# Editing a nanobody against an IrrE-like protein

The nanobody covers a patch of helices, strands and loops where acidic side chains lie beside nonpolar ones. Its target is an IrrE N-terminal-like domain-containing protein from Burkholderiales. All structures and outcomes here are computed, and none comes from an experiment.

Target: MLKLELIELADLVHPEQLVDAIIQQNPGIELPIPIEELARLAGITKIEPLESVGFEGTLIANAEKSAGAIFYSSRSPRPRQRFTIGHELGHFLLPWHRQTTFNCTAEDIGSRANKDWEIQANQFAAELLIPQKLLKPRLHKFQDPELDHVLTLAEEFGTSVTMTAHRLAEQSDYPCAFVFSKDNQVRYSVKSAHFAEQLCVWKGNSLPAGSPSRQQTSSHDEWHELDSTWWLKERRGGEFPEMVYEQTLCQEDGYKITLLAYE

Starting nanobody: QGQLVESGGGLVQPGGSLRLSCADAGSGFSSSTLAWYRQAPGKERELVARIYPNGRAKYADFVKGRFTISRDNAKSTLYLQMNSLKPEDTAMYYCARYVPSGPDGYLYWGQGTRVTVSA

The two are predicted to dock like this:
């Protein structure tokens, strides 16, 4: 049986602290995280899809945040809907989100957010849907990350592949990096804390010529071993890795996710 | 949304066989990575097998050798041939498809088909 002790949550101003408290109150919580039930326990009395909404998500709440309603795009895939509900619940629970109405665009709900409260709501949603306490044991069992692990986690947690890759990188004890690209040009990358080497490509640069990452078909069914200088900025030192390992998952419209690892 | 419809589950005795099917009405089946997952009562959902667009398959350690995943791209159908079934294989079986939508990518699964292995 899920519960929320709202008094214990009321002064938690940081998304991580708030999520940690929610998970601590529910030590037997099952996956995928029951985001609608948690929202209802928090005081959200209506959670409904809307087909003709001009926004990706909307929260309408009273001034005290004792009651509210969440609306989300009916056109979005289910994992996106779950993230949107979590995002609006973040606005409802985080103390400095004082507006009675939040109308959040697709860019607000995702990695392209540029307003502090939207970034905080995104962090809340990501951490609630993939909680550290549930993620860490799985990463420990997996050991070295693979793109197949990202797919497995995305299924278990009910989240997008991209969000899941970010969470994996944030929590992994292994050197790994995800490079996100479009039309063979780097958009951005995320690295685990243990990925100490610098990439030799960044936003706007082309993916390495000749690497499997430039192909039109996914190569995530096995590792591809490459000279590390294809991806890593060479430095002097005995610990610079000689080889880098690559997997790539192709998406629509020229988008790709590339996982890099080294020993 | 594209819908995944599983079928072929049922009650079977230990040592028996079943063939599960998953029909995909959506577009892009032949370019998709596909999987079978299962969830036994009181347990977490777990990967059974994955098949890639190139036809290569990978299996969880516990099922390798007894189950065979396959795909028929012309019929947009995923299969799981399950042989030498054991009581511990009792679970709800789900097919899943990677949907490479936009920059995010999503996994979808159907409502599942029940497999019961009991004497």
């Amino acid at each position: 049986m899920l519960k929320l002790e709202l008094i214990e949550l009321a002064d938690l101003v940081h998304p991580e602290q708030l999520v940690d408290a929610i998970i601590q109150q529910n030590p037997g919580i099952e996956l995928p995280i029951p985001i609608e039930e948690l929202a209802r326990l928090a005081g959200i009395t209506k959670i409904e899809p809307l087909e003709s909404v001009g926004f990706e998500g909307t929260l309408i709440a009273n001034a005290e945040k004792s009651a509210g309603a969440i609306f989300y795009s009916s056109r979005s895939p289910r994992p996106r809907q779950r993230f949107t509900i979590g995002h609006e619940l973040g606005h409802f629970l985080l103390p400095w989100h004082r507006q009675t109405t939040f109308n959040c665009t697709a860019e607000d709900i995702g990695s392209r957010a540029n307003k502090d409260w939207e970034i905080q709501a995104n962090q809340f949603a990501a951490e609630l849907l993939i909680p550290q306490k549930l993620l860490k044991p799985r990463l420990h069992k997996f050991q070295d990350p693979e793109l197949d692990h990202v797919l497995t986690l995305a299924e278990e947690f009910g989240t997008s592949v991209t969000m899941t890759a970010h969470r994996l990188a944030e929590q992994s004890d292994y050197p790994c990096a995800f490079v996100f690209s479009k039309d063979n040009q780097v958009r951005y990358s995320v690295k685990s804390a243990h990925f100490a080497e610098q990439l030799c490509v960044w936003k706007g640069n082309s993916l390495p010529a000749g690497s499997p990452s430039r192909q039109q078909t996914s190569s995530h069914d096995e590792w591809h071993e490459l000279d590390s200088t294809w991806w890593l900025k060479e430095r002097r030192g005995g610990e610079f890795p000689e080889m880098v390992y690559e997997q790539t998952l192709c998406q629509e419209d020229g988008y790709k996710i590339t996982l890099l690892a080294y020993e | 949304q594209g819908q995944l419809v599983e079928s072929g589950g049922g009650l079977v005795q230990p040592g028996g066989s079943l063939r599960l099917s998953c029909a995909d009405a959506g577009s892009g089946f032949s370019s998709s990575t596909l999987a079978w997952y299962r969830q036994a009562p009181g347990k977490e959902r777990e990967l059974v097998a994955r098949i890639y667009p190139n036809g290569r398959a990978k299996y969880a350690d516990f099922v390798k050798g007894r189950f065979t995943i396959s795909r028929d791209n012309a019929k947009s159908t995923l299969y799981l041939q399950m042989n030498s079934l054991k009581p511990e294989d009792t679970a709800m079986y789900y097919c899943a498809r990677y949907v490479p939508s936009g920059p995010d990518g999503y996994l979808y699964w159907g409502q599942g088909t029940r497999v019961t292995v009991s004497a």

Numbering is sequential along each chain, not an antibody scheme. Edited residues are the binder's, and the residues they touch are the target's. Each candidate is compared with the parent, the best design so far.

## Arginine 56 to lysine, proline 100 to asparagine

Q: In CDR2, Arg56 forms salt bridges with Asp221 and Glu222; in CDR3, Pro100 pairs backbones with Glu252. True or false: these edits favor binding.

A: False; predicted binding is far weaker. Lys56 keeps only the Asp221 bridge, and Asn100 rests on Gln251 without the backbone bond. Either loss may matter.

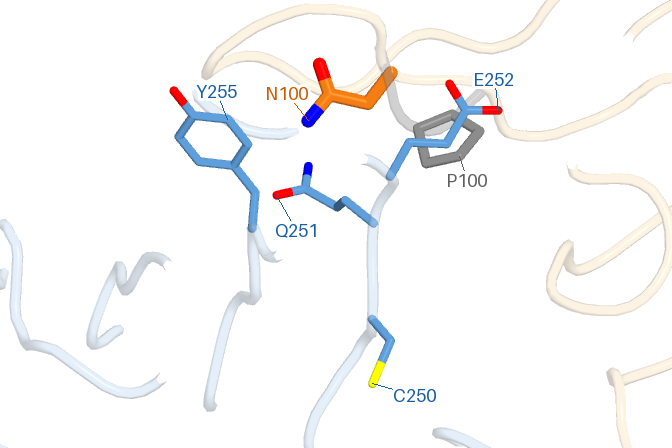
Proline 100 to asparagine near target Gln251 and Glu252, with the old side chain gray, the new orange and the target blue. Throughout, dashed lines are the polar contacts of just the one model drawn; the text counts only contacts that most of the models share.

## Arginine 56 to proline, serine 101 to arginine, tyrosine 108 to tryptophan

Q: Arg56 pairs with Asp221 and Glu222; in CDR3, Ser101 grazes Glu252 and Tyr108 meets Pro77. How do the edits change affinity?

A: They are predicted to lower it sharply. Pro56 cannot form salt bridges, Arg101 makes only glancing contacts, and Trp108 leaves Pro77. Lost charge pairing plausibly contributes.

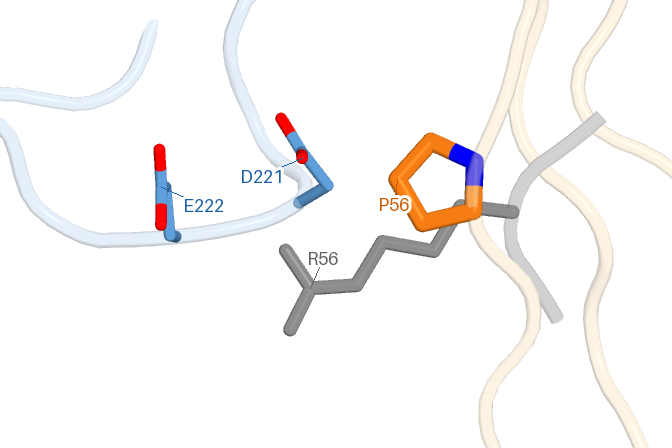
Arginine 56 to proline beside target Asp221 and Glu222.

## Proline 100 to arginine

Q: Pro100 lies against Gln251 and Glu252. Could this edit weaken the interaction?

A: Yes, the modelled interaction weakens. Arg100 hydrogen-bonds to the backbone of Cys250 instead of Glu252, and binder Leu107 leaves target Leu151. In this arrangement, the losses seem to outweigh the gains.

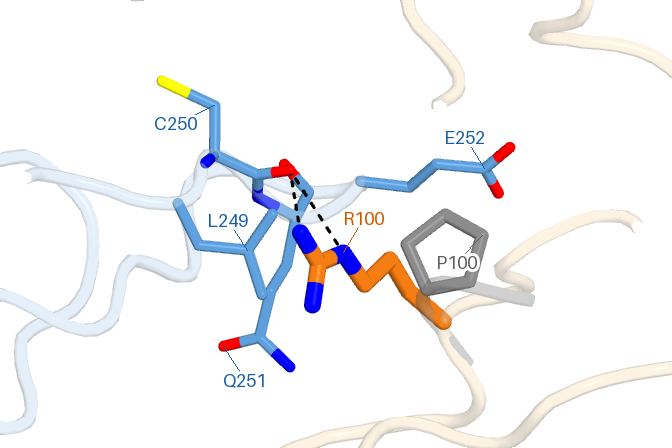
Proline 100 to arginine along target Leu249 through Glu252.

## Asparagine 54 to tyrosine, tyrosine 106 to arginine

Q: Asn54 in CDR2 hydrogen-bonds to Asp221; Tyr106 in CDR3 nestles among Pro77, Pro79, Arg80 and Ser160. True or false: these edits favor binding.

A: False; predicted binding falls steeply, and no reliable pose emerges. Replacing a ring with a positive charge near target Arg80 may contribute.

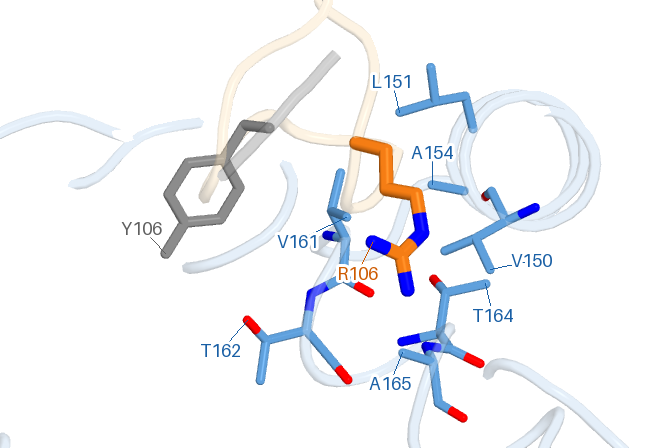
Tyrosine 106 to arginine, overlaid on the parent's pose, with target Leu151, Ala154 and Val161.

## Tyrosine 52 to serine, tyrosine 98 to valine, serine 101 to tyrosine

Q: Tyr52 in CDR2 touches Asp148, His220 and Asp221; Tyr98 in CDR3 covers Leu151, Val161 and Leu249; Ser101 grazes Glu252. How does affinity change?

A: Computed affinity drops greatly, leaving the placement uncertain. Removing two aromatic rings probably leaves gaps at the interface.

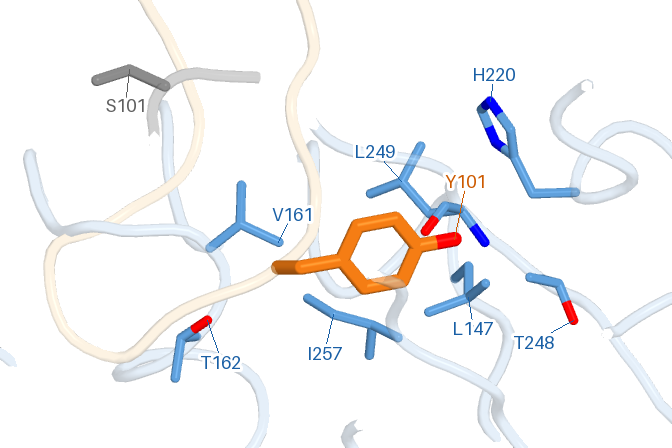
Serine 101 to tyrosine, overlaid on the parent's pose, with target Val161, His220 and Leu249.

## Asparagine 54 to serine, proline 100 to arginine, glycine 105 to leucine

Q: Asn54 bonds to Asp221, while Pro100 and CDR3's Gly105 pair backbones with Glu252 and Val161, respectively. Could these edits weaken the interaction?

A: Unlikely; it is predicted to strengthen, and this candidate becomes the parent. The pose shifts. Ser54 hydrogen-bonds to Asp221 through backbone and side chain. Arg100 bonds to Glu252's backbone and forms a salt bridge with Asp253. Leu105 keeps its backbone bond and adds packing against Val161, Leu249 and Gln251. Since Arg100 alone is unfavorable, its companions probably supply the gain or help it fit.

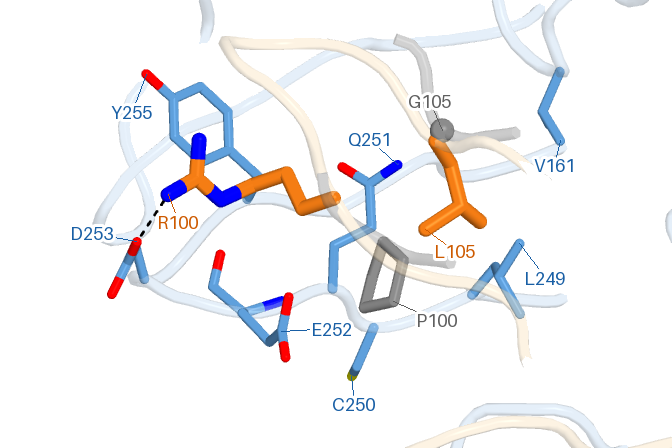
Proline 100 to arginine and glycine 105 to leucine, with target Val161, Leu249, Glu252 and Asp253.

## Serine 101 to alanine

Q: Ser101 now rests on Pro77. True or false: this edit favors binding.

A: False; predicted binding is about the same, so the parent stays. Ala101 also meets Pro77, suggesting that the hydroxyl adds little.

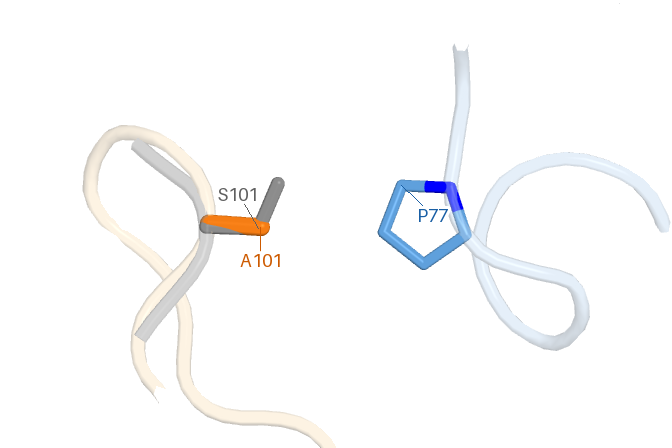
Serine 101 to alanine beside target Pro77.

## Tyrosine 52 to arginine

Q: Tyr52 hydrogen-bonds to Asp148 and lies against Leu151 and Asp221. How does this edit change affinity?

A: Predicted affinity falls sharply, with no dependable pose. Despite the nearby acids, a flexible positive side chain apparently cannot replace the ring and its hydroxyl.

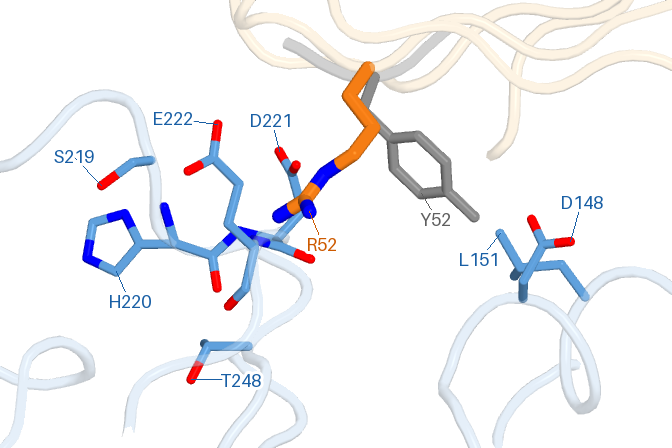
Tyrosine 52 to arginine, overlaid on the parent's pose, with target Asp148, Leu151 and Asp221.

## Arginine 50 to leucine, lysine 58 to glutamate

Q: In CDR2, Arg50 forms a salt bridge with Asp148, and Lys58 with Glu146. Could these edits weaken the interaction?

A: Yes, severely in the prediction, which cannot place the binder with confidence. Removing two positive charges and adding a negative one likely turns attraction to this acidic patch into repulsion.

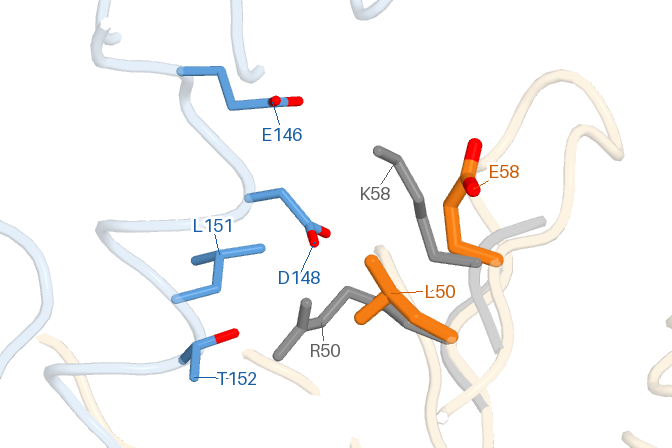
Arginine 50 to leucine and lysine 58 to glutamate, overlaid on the parent's pose, near target Glu146 and Asp148.

## Threonine 33 to asparagine

Q: Thr33 in CDR1 brushes Leu151 and Leu249. True or false: this edit favors binding.

A: False; it is expected to disfavor binding. Asn33 brushes the same leucines, and binder Arg100 loses one bond to Glu252. A more polar side chain may suit these neighbors less, though the contacts explain little.

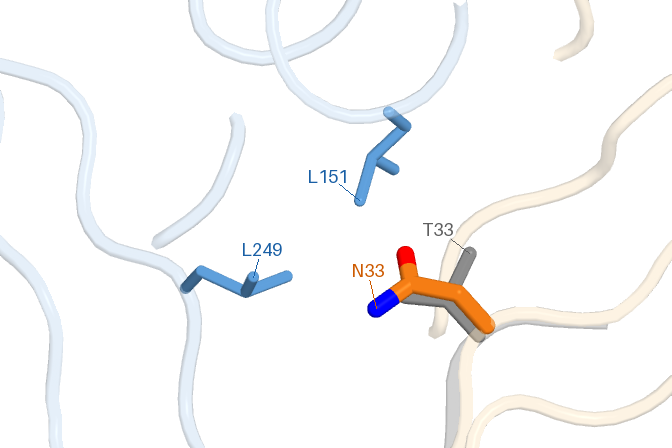
Threonine 33 to asparagine near target Leu151 and Leu249.

## Serine 54 to histidine, tyrosine 106 to tryptophan, tyrosine 108 to isoleucine

Q: Ser54 bonds to Asp221, Tyr106 sits among Pro77, Pro79, Arg80 and Ser160, and Tyr108 now lacks a lasting partner. How does affinity change?

A: Modelled affinity is much lower, and the pose is unreliable. Larger side chains at 54 and 106 may crowd their sites.

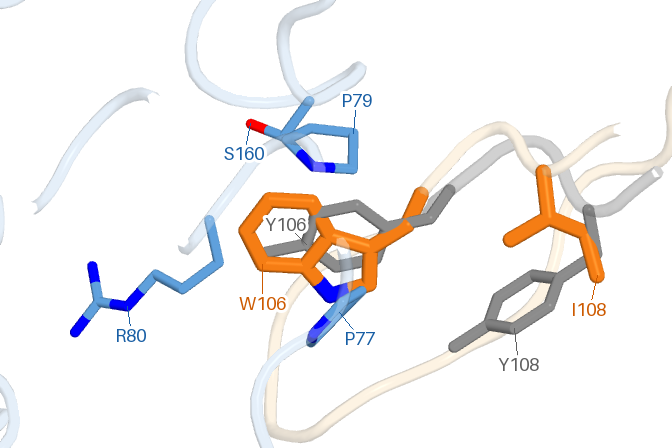
Tyrosine 106 to tryptophan and tyrosine 108 to isoleucine, with target Pro77, Pro79 and Arg80.

## Arginine 56 to tyrosine, arginine 100 to isoleucine, tyrosine 108 to isoleucine

Q: Arg56 pairs with Asp221 and Arg100 with Asp253, while Tyr108 has no regular contact. Could these edits weaken the interaction?

A: Yes, a large loss is predicted, with no trustworthy pose. Neutral replacements cannot keep either salt bridge, which is a likely cause.

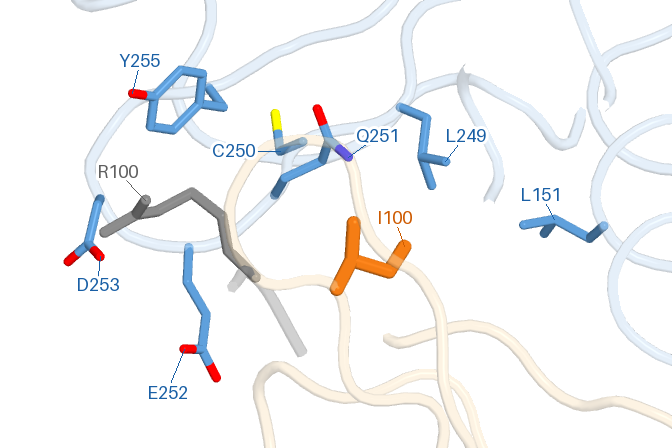
Arginine 100 to isoleucine near target Glu252, Asp253 and Tyr255.

## Serine 31 to threonine, tyrosine 98 to tryptophan

Q: Ser31 in CDR1 grazes Cys250; Tyr98 covers Leu151 and Val161. True or false: these edits favor binding.

A: True; predicted binding improves, and both edits carry forward. Trp98 adds contact with Ala154, while Thr31 only skims Cys250 and Glu252. The broader ring may cover the nonpolar patch better, though neither edit is tested alone.

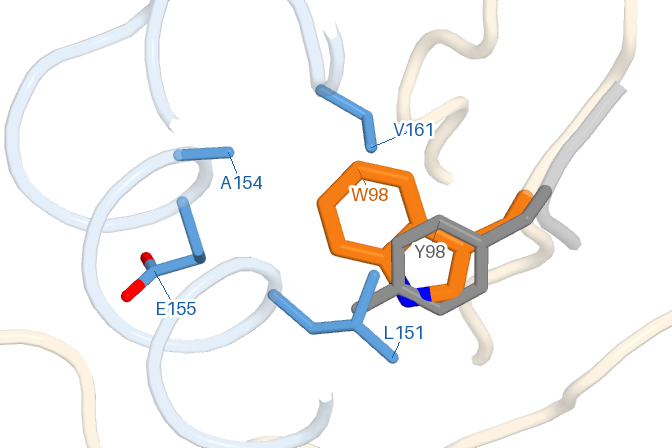
Tyrosine 98 to tryptophan with target Leu151, Ala154 and Val161.

## Arginine 100 to lysine, tyrosine 106 to phenylalanine

Q: Arg100 engages Asp253 and Glu252's backbone; Tyr106 touches Pro77, Pro79, Arg80 and Ser160. How does affinity change?

A: It is predicted to fall. Lys100 keeps the salt bridge but loses the hydrogen bond to Glu252, and Phe106 keeps the same neighbors. The lost bond or the missing hydroxyl could be responsible.

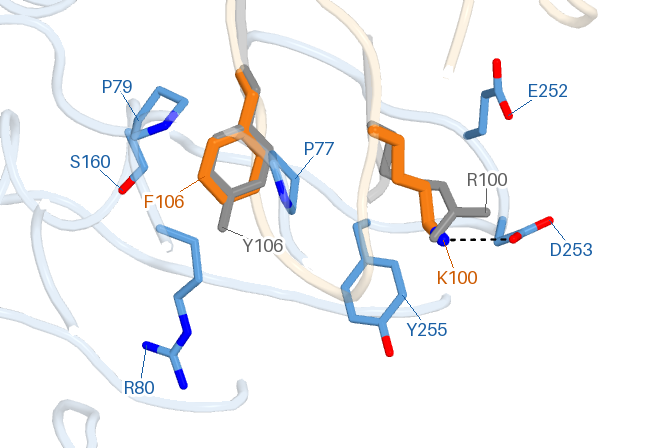
Arginine 100 to lysine and tyrosine 106 to phenylalanine, with target Pro79, Arg80, Glu252 and Asp253.

## Serine 27 to asparagine, serine 101 to leucine, proline 103 to asparagine

Q: Ser27 in CDR1 skims Glu252, Ser101 meets Pro77, and Pro103 in CDR3 leans on Tyr255. Could these edits weaken the interaction?

A: Yes, computed binding weakens. Asn27 and Leu101 keep the old contacts, but Asn103 leaves Tyr255 and only brushes Thr162 and Arg187. Losing proline's packing and rigidity may explain the drop.

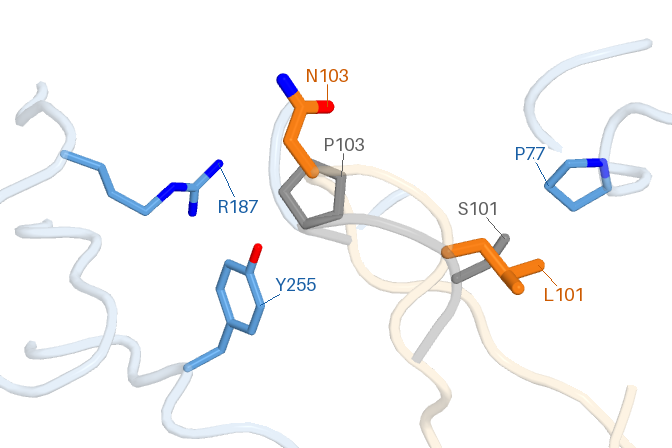
Proline 103 to asparagine and serine 101 to leucine, with target Pro77, Arg187 and Tyr255.

## Tyrosine 52 to valine

Q: Tyr52 hydrogen-bonds to Asp148 and touches His220 and Asp221. True or false: this edit favors binding.

A: False; predicted binding declines. Val52 reaches only His220, suggesting that this site rewards tyrosine's long, flat shape and hydroxyl.

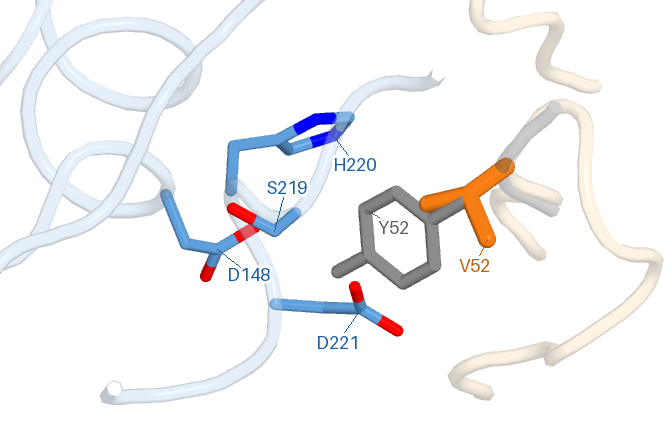
Tyrosine 52 to valine with target Asp148, His220 and Asp221.

## Leucine 34 to valine

Q: Leu34 in CDR1 makes no lasting contact with the target. How does this edit change affinity?

A: Predicted affinity rises, and the edit is kept. Val34 also stays clear of the target, while binder Thr33 settles onto Leu151 and binder Leu105 leaves Leu249. The contacts do not explain the gain; internal repacking is one possibility.

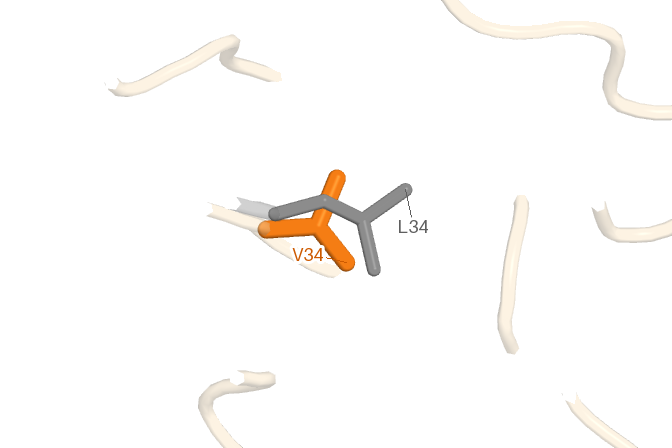
Leucine 34 to valine, with no target residue near enough to draw.

## What this target wants from a binder

The best design, predicted to bind far better than the start, carries Thr31, Val34, Ser54, Trp98, Arg100 and Leu105.

Final nanobody: QGQLVESGGGLVQPGGSLRLSCADAGSGFSTSTVAWYRQAPGKERELVARIYPSGRAKYADFVKGRFTISRDNAKSTLYLQMNSLKPEDTAMYYCARWVRSGPDLYLYWGQGTRVTVSA

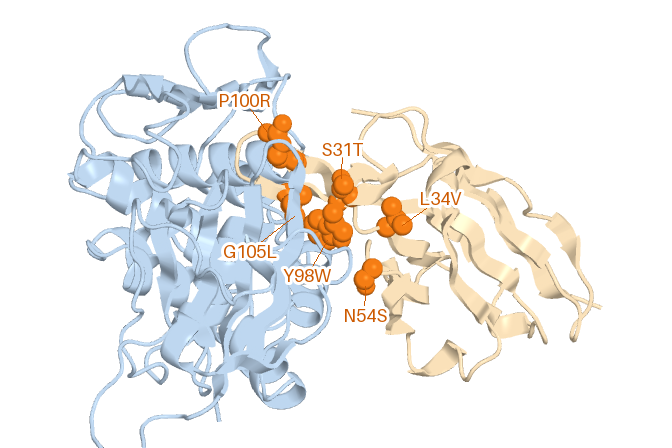
The final complex, with the target pale blue, the binder pale orange and the changed side chains as orange spheres.

The predictions favor positive charges facing the target's acids: binder Arg50 and Lys58 near Asp148, Arg56 at Asp221, and Arg100 at Asp253. Arg100 appears to depend on context, paying off in a design that also has the small, polar Ser54 and the nonpolar Leu105.

They also favor close packing: binder Trp98 and Leu105 around target Val161, Tyr52 between target Asp148 and Asp221, Pro103 on target Tyr255, and Tyr106 beside target Pro77 and Pro79. The framework contacts target Glu155, though no edit tests this. Binder position 101 accepts serine or alanine, while 33 prefers threonine to asparagine and 34 valine to leucine.

The predictions argue against replacing Tyr52 and, less certainly because those edits come in groups, against removing the positive charges or altering Pro103 and Tyr106.